# Designing a minibinder against the NTR domain-containing protein of Pleurodeles waltl

Target sequence: MISLFNICPPSDACPCVDFHLQSFFCNWDFVIKGEFLTERNVTTHSGFSREGYDILVKKVFKGGDLLGKVIFVSRMVGTSCEIRYDYRNTDCLIIGRGSSTSDNMYLNACSYVSLWSQLSANQIKGIHGAYSAGCNCTIWFCSGEQCAPTTCPLMDLDRDSDKALKERCVSKNGTCTWESVQ

Starting binder: SLIRDILKYFPYMTPEEFERFKKLAIEFNEYIGNPDKMEEAEKVQKKFMEFREELRKKYGHKLQ

A model of the two together, with the target as the first chain:
């Protein structure tokens, strides 16, 4: 019987630095809509055993030619950044590191994984293309004059904040600012 | 989380402390999740925990 845990927050001991979906889209290696299938162990070419998930890729927003494939994505184990997902029969937004060309795609406690149904309309628009326009900007912890012109400040890290649910960071005339996703 | 704890001190931190935070964050982001850099990631995590404790000792009385 698989746990019905749908979202697992990052560990308190894991110093994650990306919190806004735009940061994940811009800074991470793959962004997909997919379904977790089986959890299994594999032995890598280097001889290490890896725990992970088979994922049916239903849409690719970033990360190469993955559409329609079942990929294996390992999970980090044995550290304070360890994570485990127990989703079934549902579409997820899955953002992780690595590439299929290296045969090394993985998730950790700092990855962004959520039920697709829990994304806001503006977040869905962001993932479909609106966040891409902002990847030349930085979203970072700063305020006022501490922020470079190419930085949008993010001090409220809650996933239900207006910035998280509704906004993106884009450059206008060389200055990056928060604006609503259209 | 460790980052949320450090953010509590942002109103009090010096420019030098901000730069140290940025360097630690950049270094960790380079190592976390890379199977070949697990030892390096653990060392940076320890530096973050030490930095948090330094900030707590220096500024903790101001969080009330």
């Amino acid at each position: 019987m698989i746990s019905l845990f749908n979202i697992c927050p990052p560990s308190d001991a894991c110093p994650c630095v990306d919190f806004h979906l735009q940061s994940f889209f811009c800074n991470w290696d793959f962004v997909i809509k997919g379904e977790f299938l089986t959890e299994r162990n594999v032995t890598t070419h280097s001889g290490f055993s890896r725990e992970g998930y088979d994922i049916l890729v239903k849409k690719v927003f970033k990360g190469g030619d993955l559409l329609g494939k079942v990929i294996f994505v390992s999970r980090m184990v044995g550290t304070s950044c360890e994570i485990r997902y127990d989703y079934r029969n549902t579409d997820c937004l899955i953002i992780g590191r690595g590439s299929s060309t290296s045969d090394n795609m993985y998730l950790n406690a700092c990855s962004y994984v959520s039920l697709w149904s829990q994304l806001s309309a503006n977040q869905i628009k962001g993932i479909h293309g609106a966040y891409s326009a902002g990847c030349n900007c930085t979203i970072w912890f700063c305020s006022g004059e501490q922020c470079a012109p190419t930085t949008c400040p993010l001090m409220d890290l809650d996933r239900d904040s207006d910035k998280a649910l509704k906004e993106r960071c884009v450059s206008k005339n060389g200055t990056c600012t928060w604006e609503s996703v259209q | 989380s460790l980052i949320r704890d450090i953010l509590k001190y942002f109103p009090y931190m010096t420019p030098e402390e901000f730069e140290r935070f940025k360097k630690l964050a950049i270094e960790f982001n380079e190592y976390i999740g890379n199977p070949d850099k697990m030892e390096e990631a653990e060392k940076v995590q320890k530096k973050f925990m030490e930095f948090r404790e330094e900030l707590r000792k220096k500024y903790g009385h101001k969080l009330q």

Nothing here was tested at the bench: all structures and all effects on binding are a model's predictions.

## 1. L7F

L7, in the binder's first helix, lay against the target's F141 and L157. Replacing it with phenylalanine was predicted to be damaging, so the starting binder remained the working design. The ring reached target M155 but lost both original partners, which suggests that leucine's branched shape fitted between them better.

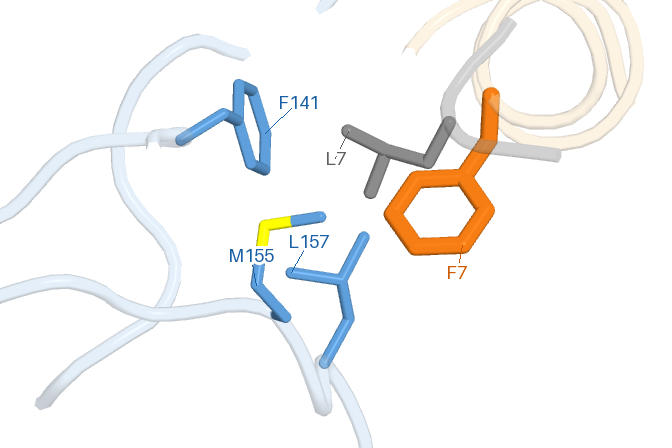
L7F beside target F141, M155 and L157, with the old side chain in gray, the new one in orange and target residues in blue. These views use one predicted model apiece and draw its polar contacts as dashes; a bond that most other predictions lack is treated as absent in the text.

## 2. Q45R

In the third helix, Q45 touched target P15 and hydrogen-bonded to S80 and the backbone of A13. Arginine scored above it and entered the working design. R45 gave up the A13 bond, kept the other contacts and also rested against S80. Its longer chain probably covered more surface while still offering a hydrogen-bond donor.

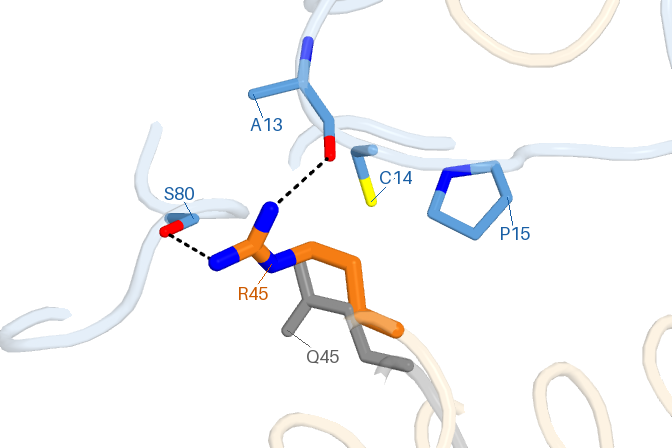
Q45R with target A13, C14, P15 and S80.

## 3. A25E

A25, in the second helix, sat against target W140. Glutamate brought a large predicted loss and was discarded. E25 touched both W140 and V17 of the target, while binder N29 lost contact with V17. Crowding a charged group between nonpolar side chains was the likely cost.

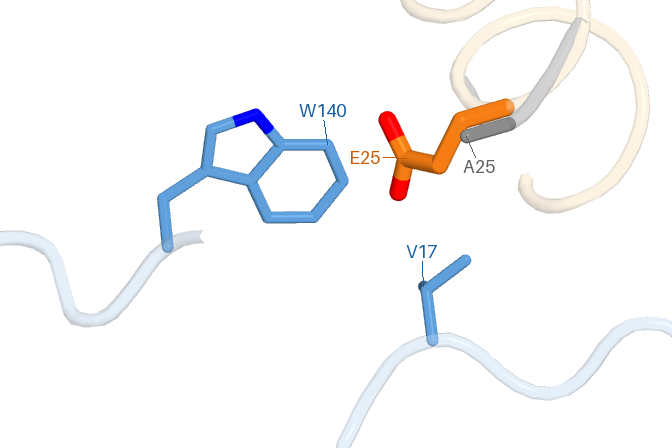
A25E with target V17 and W140.

## 4. K22D

K22, also in the second helix, only grazed target W140. The change to aspartate was predicted to be advantageous and was kept. D22 hydrogen-bonded to W140, and binder I26 came into contact with the same residue. A short carboxylate can accept a bond from the indole NH, which lysine cannot, and this may explain the gain.

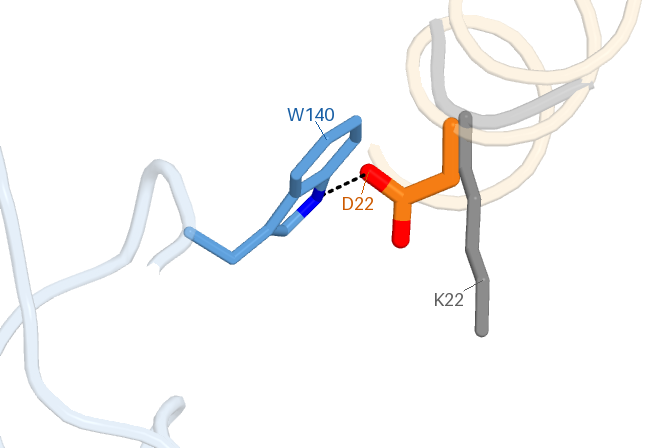
K22D with target W140.

## 5. I3V

I3, in the first helix, contacted target P15, F19 and F141. Valine scored level with it, and the working design kept isoleucine. V3 held P15 and F141 but fell short of F19, and binder I26 left W140. Neither lost contact appeared essential.

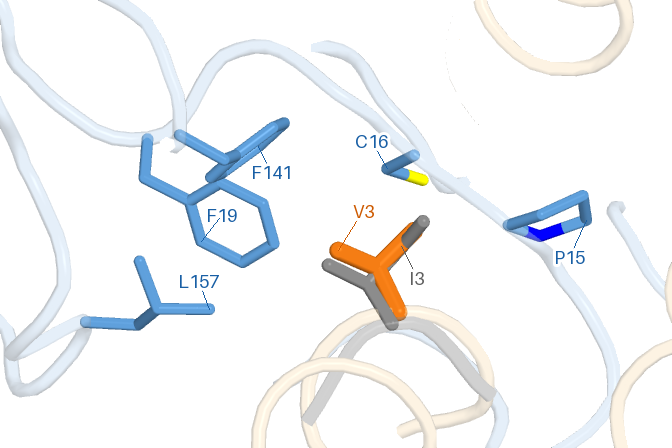
I3V with target P15, C16, F19, F141 and L157.

## 6. R4K/F48N

R4, in the first helix, formed a salt bridge with target D158, lay along L157 and hydrogen-bonded to its backbone. F48, in the third helix, rested on target P15. The pair scored far below the working design and was dropped.

The model could not place this binder reliably, so there were no new contacts to interpret. Lysine offers fewer hydrogen bonds than arginine, and asparagine lacks phenylalanine's nonpolar face; either or both could have been responsible.

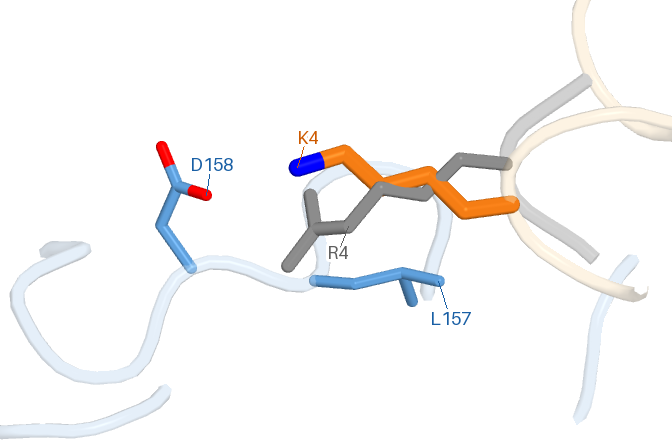
R4K with target L157 and D158.

## 7. F10Y/L24M

F10, in the first helix, touched target F141 and M155, whereas L24, in the second, had no stable contact with the target. Together the substitutions gave a predicted gain, and both were carried forward.

Y10 lay against target C142, Q146 and M155 and hydrogen-bonded to Q146 and the backbone of S143. M24 still had no stable partner, and binder I26 lost W140. The added hydroxyl plausibly suited this partly polar patch, but a contribution from M24 could not be excluded.

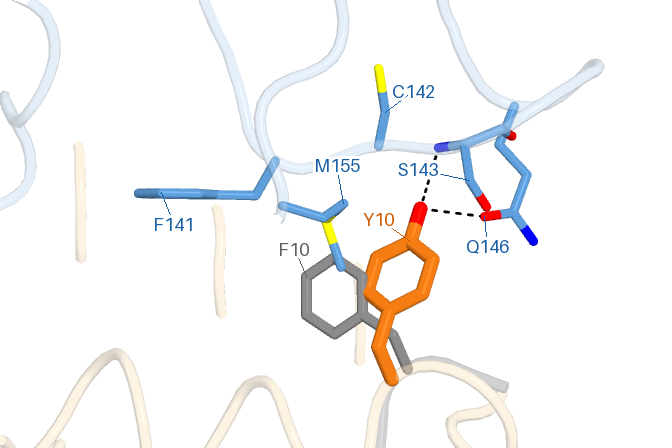
F10Y with target F141, C142, S143, Q146 and M155.

## 8. L7M/I32H

Binder L7 now contacted target F141, M155 and L157. I32, in the second helix, lay against target M76 and C81 and made backbone hydrogen bonds with Y106 and N108. This design was predicted to be severely damaging and was set aside.

M7 lost L157, as F7 had. H32 left M76 and C81 for target W28 and C110 and hydrogen-bonded to N108. Binder Y10 and F18 also stopped resting against target Q146. A polar ring may have been ill suited to the sulfur-rich patch, although the loss could not be assigned to one substitution.

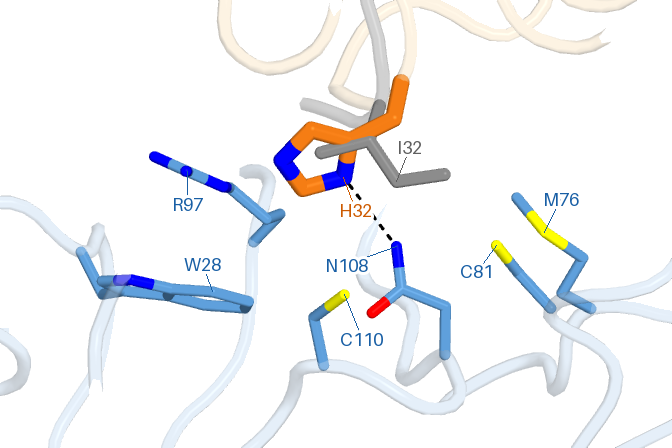
I32H with target W28, M76, C81, R97, N108 and C110.

## 9. F28M

The second helix set F28 against target C14, P15 and C81. With methionine the predicted loss was large, so phenylalanine stayed. M28 kept P15 and reached V17 but left both cysteines, and binder I3 lost P15 as contacts shifted elsewhere. The site seemed to need a broad, rigid ring, with hydrophobicity alone insufficient.

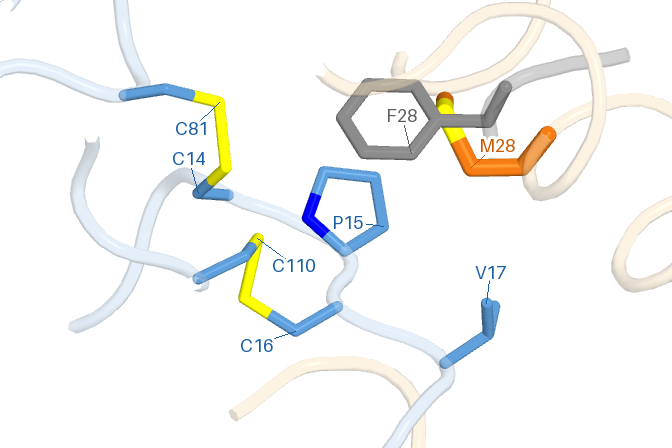
F28M with target C14, P15, C16, V17, C81 and C110.

## 10. F18K/N34D

F18, in the second helix, leaned on target Q146, and N34, in the following loop, made a backbone hydrogen bond with target Y106. The double substitution scored above the working design and replaced it.

K18 hydrogen-bonded to Q146, while D34 only brushed Y106. Binder Y10 traded its bonds to S143 and Q146 for one to the target's F141 backbone, and binder I3 gained V17. Lysine may have been a better partner for the glutamine amide, but neither substitution was tried alone.

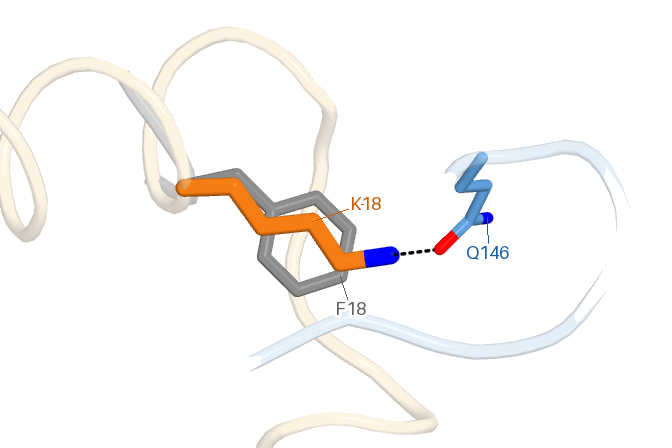
F18K with target Q146.

## 11. L2A/I32F

L2, in the first helix, touched target P15. Binder I32 contacted target M76 and C81 and made a backbone bond with N108. The pair was predicted to be tolerated, and the working design stood unchanged.

A2 still reached P15. F32 kept C81 and exchanged M76 for C14 and C110, while also lying against N108. Position 32 apparently had room for a larger nonpolar group, though opposing effects of the two substitutions could have cancelled.

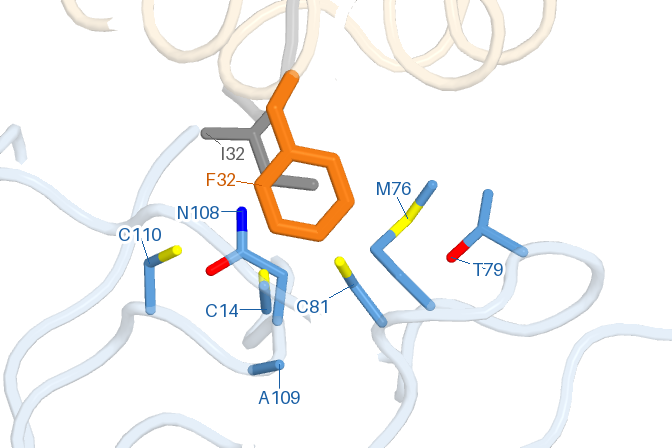
I32F with target C14, M76, T79, C81, N108, A109 and C110.

## 12. D34E

Binder D34 had only marginal contact with target Y106. Glutamate made no clear difference to the prediction and was not adopted. E34 was equally peripheral, so the extra length probably had nothing to engage.

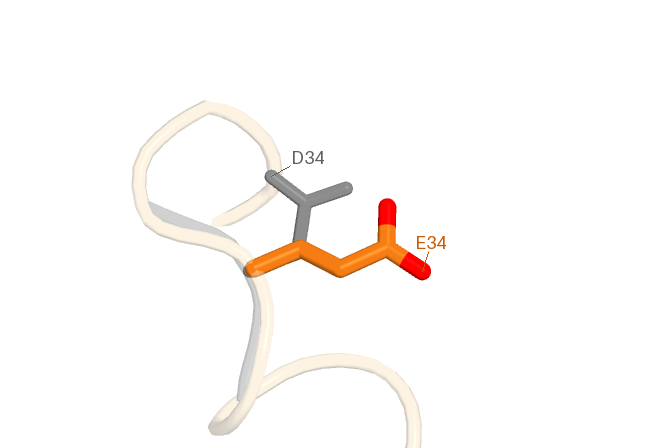
D34E, with no target residue near enough to be drawn.

## 13. F21Q/M38E

F21, in the second helix, rested on target F141, and M38, in the third, on target M76 and T79. A predicted loss followed, and both original residues were retained.

Q21 scarcely reached F141 and E38 only skimmed T79, while binder Y10 also lost its hold on F141. Both substitutions put polar groups where nonpolar ones had covered the target, a likely cost whose division between them remained unknown.

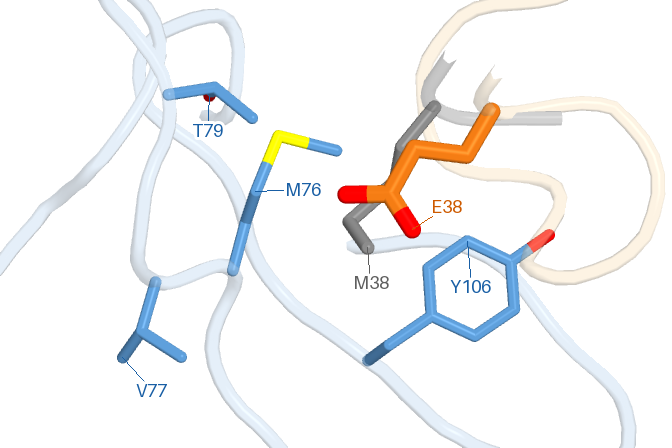
M38E with target M76, V77, T79 and Y106.

## 14. D34S/E42Q

Binder D34 lay at the fringe of target Y106, and E42, in the third helix, at the fringe of target S80. This design scored about even with the working design and was not carried forward.

S34 stayed peripheral. Q42 hydrogen-bonded to S80, and binder R45 gained a bond to the target's A13 backbone. These additions brought no evident benefit, perhaps because exposed hydrogen bonds largely replace bonds to water.

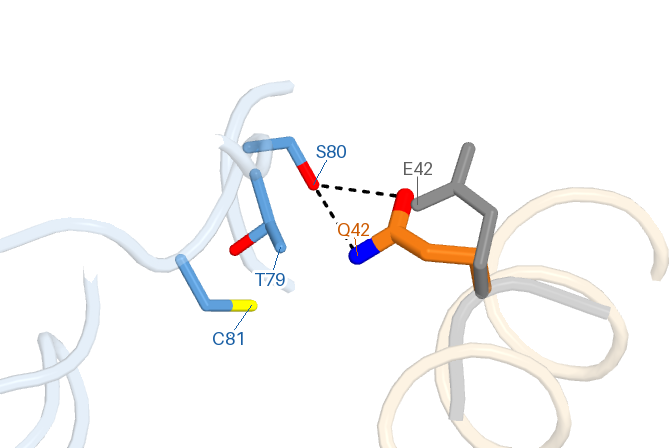
E42Q with target T79, S80 and C81.

## 15. I3L/F28N

Binder I3 now touched target P15, V17 and F19, and F28 still covered C14, P15 and C81. The combination was predicted to be highly damaging and was rejected.

L3 contacted only P15 and C16. N28 touched P15 and bonded to its backbone but, like M28, left both cysteines, and binder I32 lost M76 and N108. Removal of the ring was a plausible cause given design 9, though L3 may have contributed.

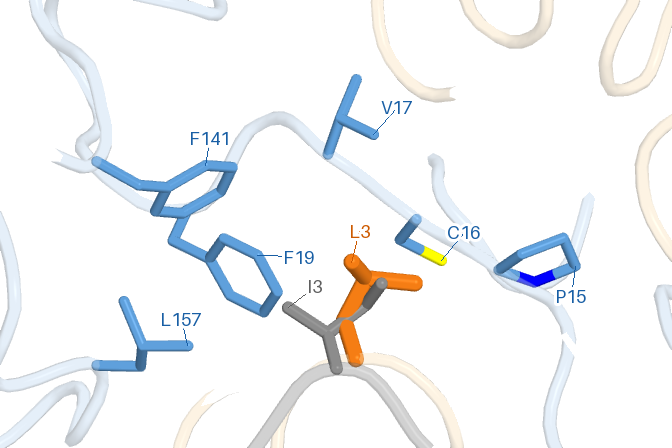
I3L with target P15, C16, V17, F19, F141 and L157.

## The resulting binder

Design 10 was the best overall, carrying F10Y/F18K/K22D/L24M/N34D/Q45R. It scored far above the starting binder, and its interface was predicted with confidence.

Final sequence: SLIRDILKYYPYMTPEEKERFDKMAIEFNEYIGDPDKMEEAEKVRKKFMEFREELRKKYGHKLQ

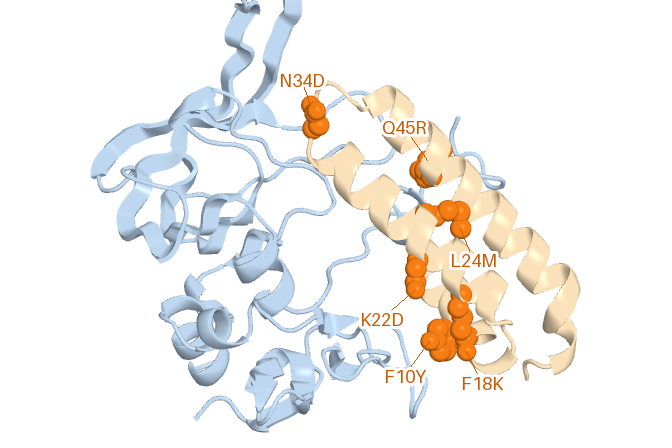
The final complex, with the target in pale blue, the binder in pale orange and side chains that differ from the start as orange spheres.

## What the predictions favor

The predictions favored nonpolar cover over two target patches. Around C14, P15, M76 and C81, the clearest need was for the binder's aromatic F28, supported by nonpolar residues at 3 and 32 and by M38 and F48. Around W140, F141, M155 and L157, they favored the binder's branched L7 and small A25, alongside F21. The evidence for F21, M38 and F48 came only from paired substitutions.

Polar binder residues suited the margins: D22 for target W140, R45 for S80 and, with less certain individual credit, Y10 near the F141 backbone and K18 for Q146. Binder R4 kept its salt bridge to D158, and N29 bonded to target D18 and R97. Binder position 34 accepted several polar side chains.

The models argued against removing the ring at 28, placing phenylalanine at 7, crowding glutamate into 25, and trading nonpolar cover for polar groups, even where those groups formed new hydrogen bonds.